# Side-chain replacements in a nanobody against a DUF3783 protein

The target is a DUF3783 domain-containing protein from Eubacteriales.

Target sequence: METVLLYQIKGTKTAVLLKPVLLKLGIRVRIVEPEQYLQSIGFLAGNKAFAESPEAYDGAGFDEPMMVMAGFSERKLDLFLTEMRRKKVPPIALKAIVTTQNQAWNSLQLYRELKEEHEKMKSYRK

Starting nanobody, numbered sequentially along the chain: QVQLQESGGGLVQAGGSLRLSCAASGRVSKLYGPGWYRQAPGKERELVATISLIGSTNYADSVRGRFTIARDNAKNTVYLQMNSLNPEDTAVYYCNAQVITGFAVSDYDYWGQGTQVTVSS

Predicted structure:
């Protein structure tokens, strides 16, 4: 069950262009609202081994798009990334694959770790 | 830092062969969507070939049957074997890919600097 968690994407060109790609490939979509940012990634992705946290997040959060890909086989991930390129979906800077380890993180932890890794990748050009 | 570096270009007579390599260096776990593109003077860059992580290939019609794309995932390297070359294949050849480092998937298309292929008649 391939699922994409989307953050801070509402009203963007990316949201408009991504929708047909997700539909074509039969990928589930969940829009993650800020009050859910303290939930584990595993819970948000529908992994029943992860319990819902009772605490709602009421802080500032983050203000840039993020996409988290759960339950993807290597084949499906390859198809998805290729189709995004073919359809000229604007780049989403912060993209992550769910792993056994990061399922236990909440969205704020994932954002922080992913942002750090993204900055390391950018240094190729600088 | 992630870098893509092409090699294997050069001058070759029509009917000849060349093998291009594109090696990724830096913090790379996997390459996704790697491919070869080419650009002749005065023309737009065009797709030549792609290969998926699982080995599925796609080729431009102009090179089908003459060019073969391959990948070595252990070395994060993509190859383009070019046979039966003709002068219309003359171009700068670029490799392109997205990368995965750990759990992060790049949003950038990484491009190499290009390698010149010149086919003389």
């Amino acid at each position: 069950m391939e699922t994409v968690l989307l953050y801070q994407i509402k009203g963007t060109k990316t949201a408009v262009l991504l929708k047909p790609v997700l539909l074509k490939l039969g990928i589930r979509v969940r829009i993650v609202e800020p009050e859910q940012y303290l939930q584990s990634i595993g819970f948000l992705a529908g992994n029943k081994a992860f319990a819902e946290s009772p605490e709602a997040y009421d802080g500032a959060g983050f203000d840039e798009p993020m996409m988290v890909m759960a339950g993807f086989s290597e084949r499906k991930l390859d198809l998805f990334l290729t189709e995004m390129r073919r359809k000229k979906v604007p780049p989403i800077a912060l993209k992550a694959i769910v792993t056994t380890q990061n399922q236990a993180w909440n969205s704020l932890q994932l954002y922080r770790e992913l942002k750090e890794e993204h900055e390391k990748m950018k240094s190729y050009r600088k | 830092q992630v870098q893509l570096q092409e090699s294997g270009g050069g001058l070759v007579q029509a009917g000849g062969s060349l093998r291009l390599s594109c090696a990724a260096s830096g913090r790379v776990s996997k390459l996704y969507g790697p491919g070869w593109y080419r650009q002749a003077p005065g023309k737009e860059r065009e797709l030549v070939a792609t290969i998926s992580l699982i080995g599925s290939t796609n080729y431009a019609d102009s090179v089908r049957g003459r060019f073969t794309i391959a990948r070595d995932n252990a070395k994060n390297t993509v190859y383009l074997q070019m046979n039966s070359l003709n002068p219309e294949d003359t171009a700068v050849y670029y490799c392109n890919a997205q990368v995965i480092t750990g759990f992060a998937v790049s949003d950038y298309d990484y491009w190499g600097q290009g390698t010149q292929v010149t086919v003389s008649s």

All structures and binding outcomes here are computed predictions, untested by experiment.

## CDR1 and the CDR3 loop

S29D+G33L is predicted to boost binding and becomes the baseline. In CDR1, Gly33 offers a backbone hydrogen bond to target Arg85, whereas Leu33 lays a side chain against target Thr82 and Arg85. Binder position 29 makes no lasting contact in either form. Elsewhere, binder Tyr110 reaches target Arg125, and binder Thr101 loses its hydrogen bond to target Glu117. The added packing may help, although neither replacement is tested alone.

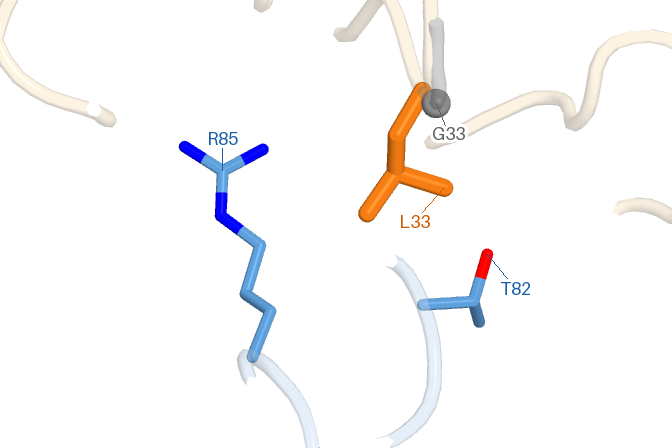
G33L beside target Thr82 and Arg85, with the old side chain gray, the new one orange and target residues blue. Here and below, any dashes link polar atoms that lie close in one sampled model; only those that persist from model to model count as bonds in the text.

Y32P+F103I is predicted to be neutral, so the baseline stands. In CDR1, Tyr32 touches target Leu77, Asp78 and Leu81; proline retains only Leu81. In CDR3, Phe103 nestles among target Ala96, Trp105, Leu110, Glu113 and Leu114; isoleucine retains only Leu114. The backbone hydrogen bond to target Ile97 survives, and binder Ala104 gains target Met121, which may explain why the reduced packing is tolerated.

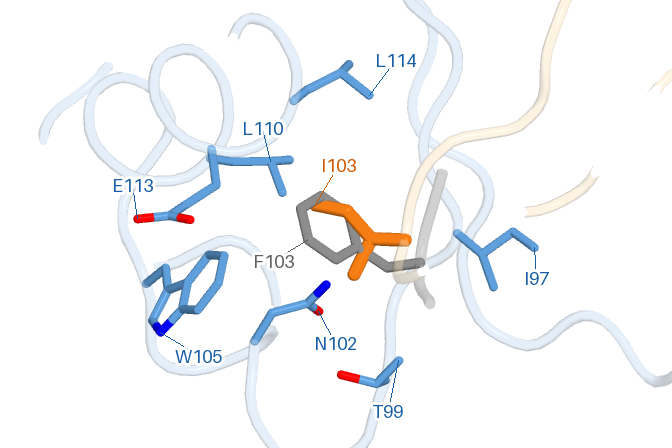
F103I among target Ile97, Thr99, Asn102, Trp105, Leu110, Glu113 and Leu114.

L33G+Y108I gives a predicted gain and is carried forward. Restoring glycine removes the CDR1 packing against target Thr82 and Arg85. In CDR3, Tyr108 rests on target Arg85, whereas Ile108 meets target Met121 and Lys122, and binder Val105 picks up target Leu81. These largely nonpolar contacts may outweigh whatever the leucine contributes.

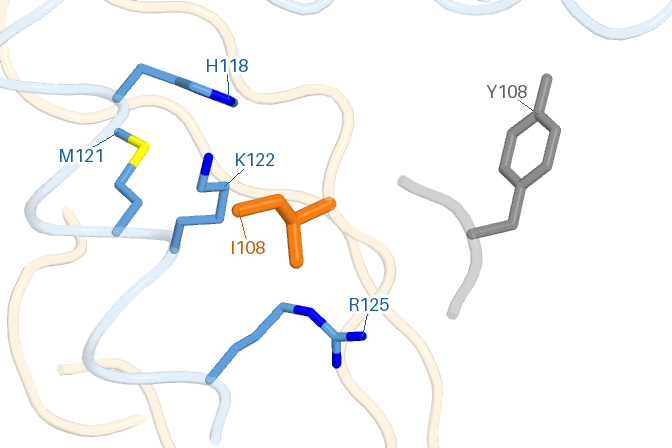
Y108I near target His118, Met121, Lys122 and Arg125, with the old binder superimposed on the new pose.

## The target helix from Glu74 to Arg85

Q98W is predicted to diminish binding and is discarded. Gln98 of CDR3 hydrogen-bonds to target Arg85, while tryptophan instead lies against target Leu81 and Arg85. In CDR2, Ser52 loses its hydrogen bond to target Asp78, and Ile54 parts from target Glu74 and Asp78. The bulky ring may thus gain local contact at the cost of displacing another loop.

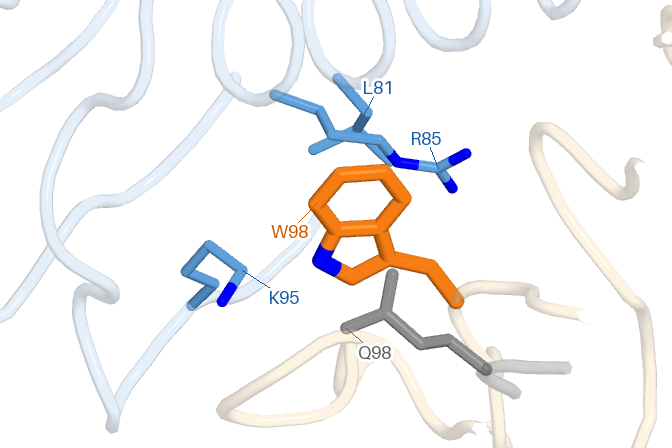
Q98W with target Leu81, Arg85 and Lys95.

With Y32M+I54Y+S106Q the modelled interface deteriorates, and the baseline is retained. Binder Met32 only grazes target Asp78 and Leu81, where tyrosine rests on Leu81. Binder Tyr54 keeps target Arg75 but lacks the isoleucine's contacts with Glu74 and Asp78. In CDR3, Gln106 stays against target Met121 and adds a hydrogen bond to target His118. Looser packing along the helix may outweigh that bond, but no single replacement can be blamed.

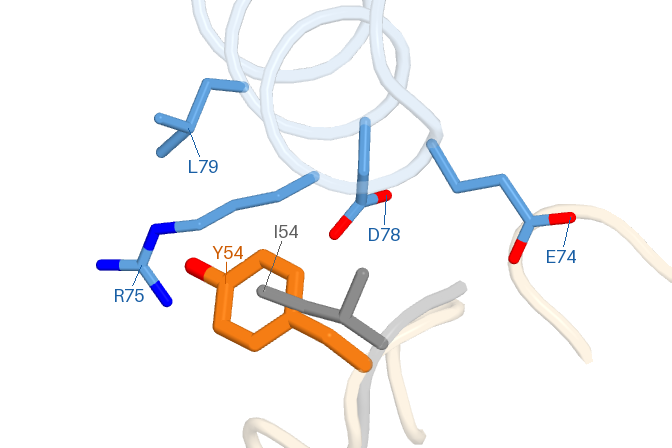
I54Y with target Glu74, Arg75, Asp78 and Leu79.

Q98G is predicted to stabilize the complex and enters the baseline. Glycine gives up the hydrogen bond to target Arg85 and makes no steady contact itself. However, the backbone of binder Gly33 now bonds to Arg85, while target Met121 trades binder Ser106 and Ile108 for packing with Val99 and a backbone hydrogen bond with Val2. Together with the tryptophan variant, this suggests that removing bulk at position 98 lets the surrounding binder settle more favorably.

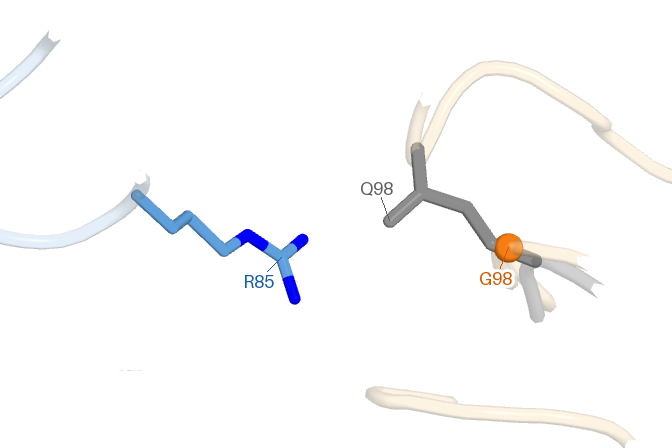
Q98G with target Arg85.

G33L+P34A+S56R is predicted to be beneficial, and all three replacements are kept. Binder Leu33 preserves the backbone hydrogen bond to target Arg85 while adding packing against Leu81, Thr82 and Arg85. In CDR2, Arg56 replaces an unengaged serine and forms a salt bridge with target Asp78, despite the nearby positive charge of target Arg75. Binder position 34 has no steady contact before or after, though losing proline could relax the loop. Binder Leu53 also reaches target Leu77. The individual contributions cannot be separated.

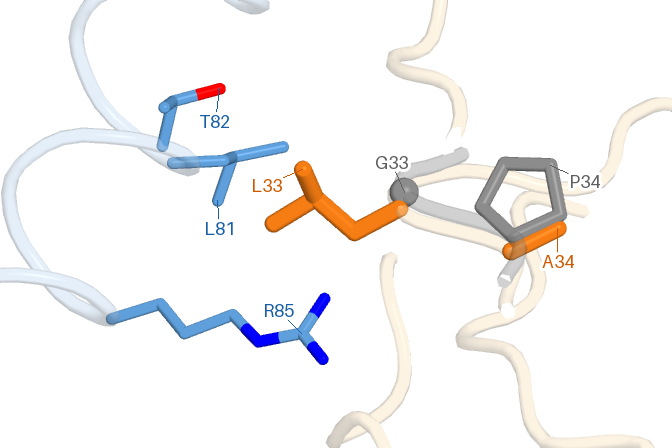
G33L+P34A with target Leu81, Thr82 and Arg85.

I54Y+V99Y brings a large predicted loss and is dropped. Binder Tyr54 keeps target Glu74 and Arg75 and bonds to the Arg75 backbone, but again loses Asp78. In CDR3, Tyr99 touches target Met121 as valine does. Meanwhile, binder Gln1 and Val2 lose their backbone hydrogen bonds to target Lys120 and Met121, suggesting that the added bulk dislodges the binder's N-terminus.

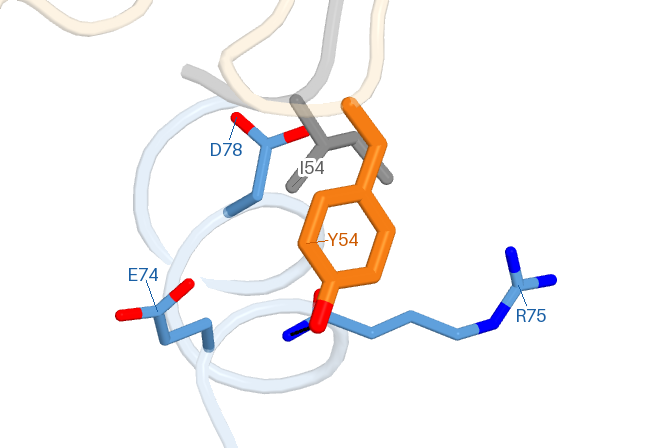
I54Y with target Glu74, Arg75 and Asp78.

R56K leaves predicted binding essentially unchanged, and arginine stays. The binder's lysine remains near target Arg75 but makes no salt bridge with target Asp78. That bridge therefore seems to contribute little, perhaps because it sits beside a like charge.

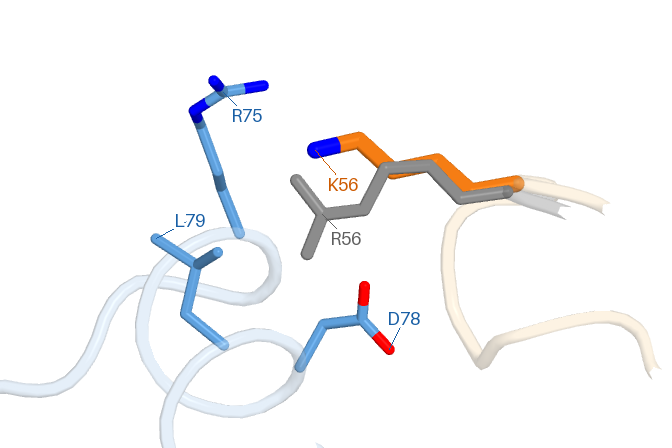
R56K with target Arg75, Asp78 and Leu79.

L33Y+S106D is predicted to be strongly deleterious and is rejected. Binder Tyr33 still touches target Arg85 but loses the backbone bond to it, along with the leucine's packing against target Leu81 and Thr82. Binder Asp106 rests on target Met121 and lacks the serine's backbone hydrogen bond to target Lys95. Disturbing CDR1 and CDR3 together may account for the size of the loss.

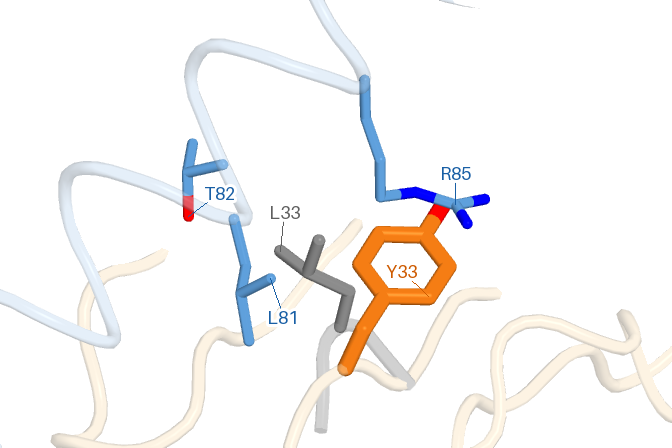
L33Y with target Leu81, Thr82 and Arg85.

## The target's C-terminal helix and Lys95 strand

R27F is predicted to be neutral and is not adopted. Arg27 of CDR1 forms a salt bridge with target Glu117 but also lies against the similarly charged target Lys120. Phenylalanine removes both attraction and repulsion and settles against target Glu117, Lys120 and Met121, apparently an even exchange.

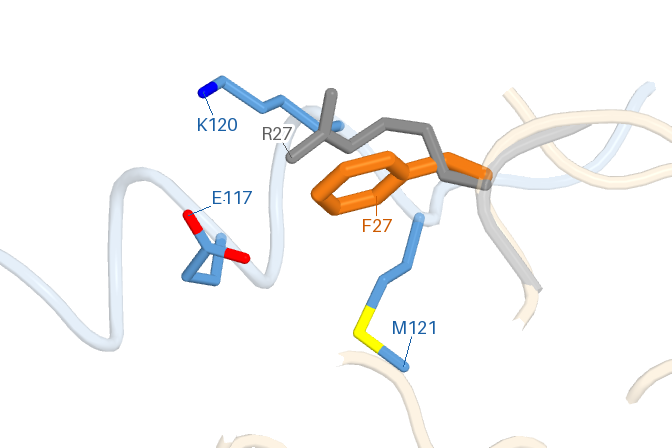
R27F with target Glu117, Lys120 and Met121.

The modelled interface deteriorates sharply with R27E+R56T+V105Q, which is set aside. Binder Glu27 and Thr56 make no steady contacts, so the salt bridges to target Glu117 and Asp78 disappear. In CDR3, Val105 fits among target Met69, Leu81, Lys95 and Ile97; glutamine keeps the backbone bond to Lys95 but loses Met69 and Ile97. Backbone bonds from binder Gln1, Val2 and Leu33 also vanish. Since each salt bridge appears dispensable alone, a polar amide in this hydrophobic patch is a plausible cause, though no variant isolates it.

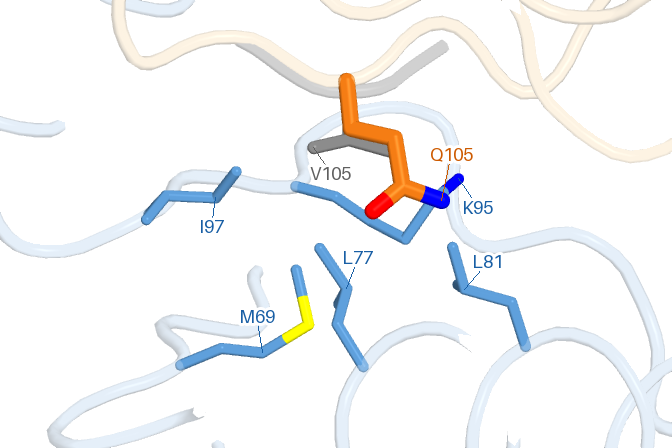
V105Q with target Met69, Leu77, Leu81, Lys95 and Ile97.

## The surfaces around target Leu81 and Ile97

Y32W+L33V is predicted to destabilize the complex, leaving the baseline in place. Binder Trp32 adds target Arg85 to the tyrosine's contact with Leu81. The shorter Val33, however, only brushes Arg85, losing the leucine's packing and backbone bond. Binder Val105 also leaves target Leu81, and binder Ser106 loses its bond to target Lys95. The larger ring apparently fails to compensate and may itself crowd the site.

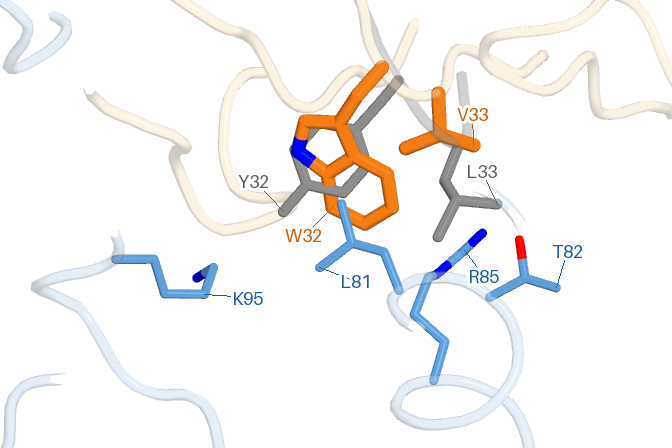
Y32W+L33V with target Leu81, Thr82, Arg85 and Lys95.

L33Y+N96D yields a predicted loss and is not kept. Binder Tyr33 again retains only packing against target Arg85. In CDR3, Asn96 has marginal contact with Arg85, and aspartate forms no salt bridge despite its complementary charge. Binder Asp107 also loses its hydrogen bond to the backbone of target Ile92. The recurring pattern suggests that tyrosine fits position 33 poorly, although it is never tested alone.

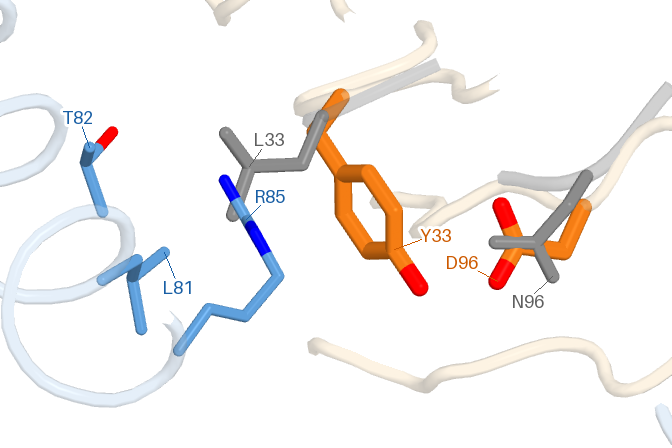
L33Y+N96D with target Leu81, Thr82 and Arg85.

F103Y makes no appreciable predicted difference, so phenylalanine remains. The binder's tyrosine keeps the backbone bond to target Ile97 and packing against target Trp105, Leu110 and Leu114, while losing Ala96 and Glu113. As with isoleucine, the backbone pairing may matter more than the exact side chain.

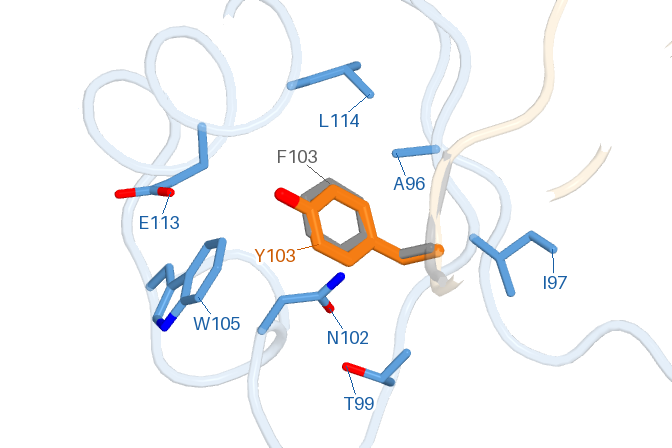
F103Y with target Ala96, Ile97, Thr99, Asn102, Trp105, Glu113 and Leu114.

## The interface as a whole

The best design carries S29D+G33L+P34A+S56R+Q98G+Y108I. It shows a large predicted gain over the start, and its interface is modelled with confidence. Of these replacements, only Q98G is tested in isolation.

Final sequence: QVQLQESGGGLVQAGGSLRLSCAASGRVDKLYLAGWYRQAPGKERELVATISLIGRTNYADSVRGRFTIARDNAKNTVYLQMNSLNPEDTAVYYCNAGVITGFAVSDIDYWGQGTQVTVSS

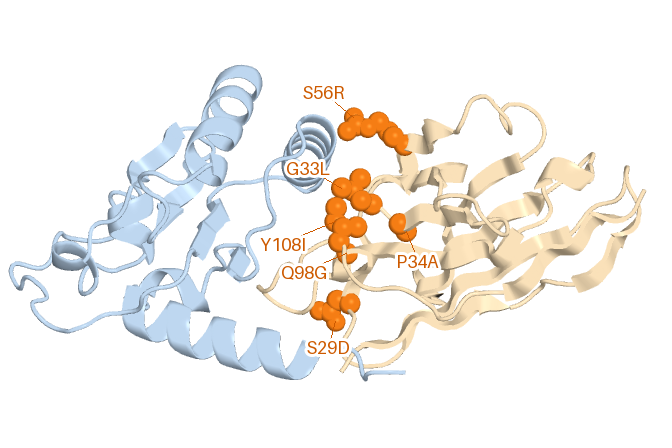
The final complex, with the target pale blue, the binder pale orange and side chains that differ from the start as orange spheres.

The predictions favor a binder that combines backbone hydrogen bonds with moderately sized nonpolar side chains. Binder positions 103 and 105 pair with the backbones of target Ile97 and Lys95. Position 103 accepts phenylalanine, tyrosine or isoleucine, while position 105 appears to suit a compact hydrophobic residue. Binder Gln1, Val2 and Tyr110 bond to the target backbone at Lys120 and Met121.

Along the target helix from Glu74 to Arg85, the favored binder presents Tyr32, Leu33, Leu53 and Ile54, with Ser52 bonding to target Asp78 and glycine leaving room at position 98. The salt bridges from binder positions 27 and 56 each appear replaceable.

The predictions disfavor tryptophan at binder position 98. With less certainty, because these replacements occur only in combinations, they also argue against tyrosine or valine at 33, tyrosine at 54 and glutamine at 105. A new local contact seems to offer little when it costs packing or backbone bonds across the rest of the interface.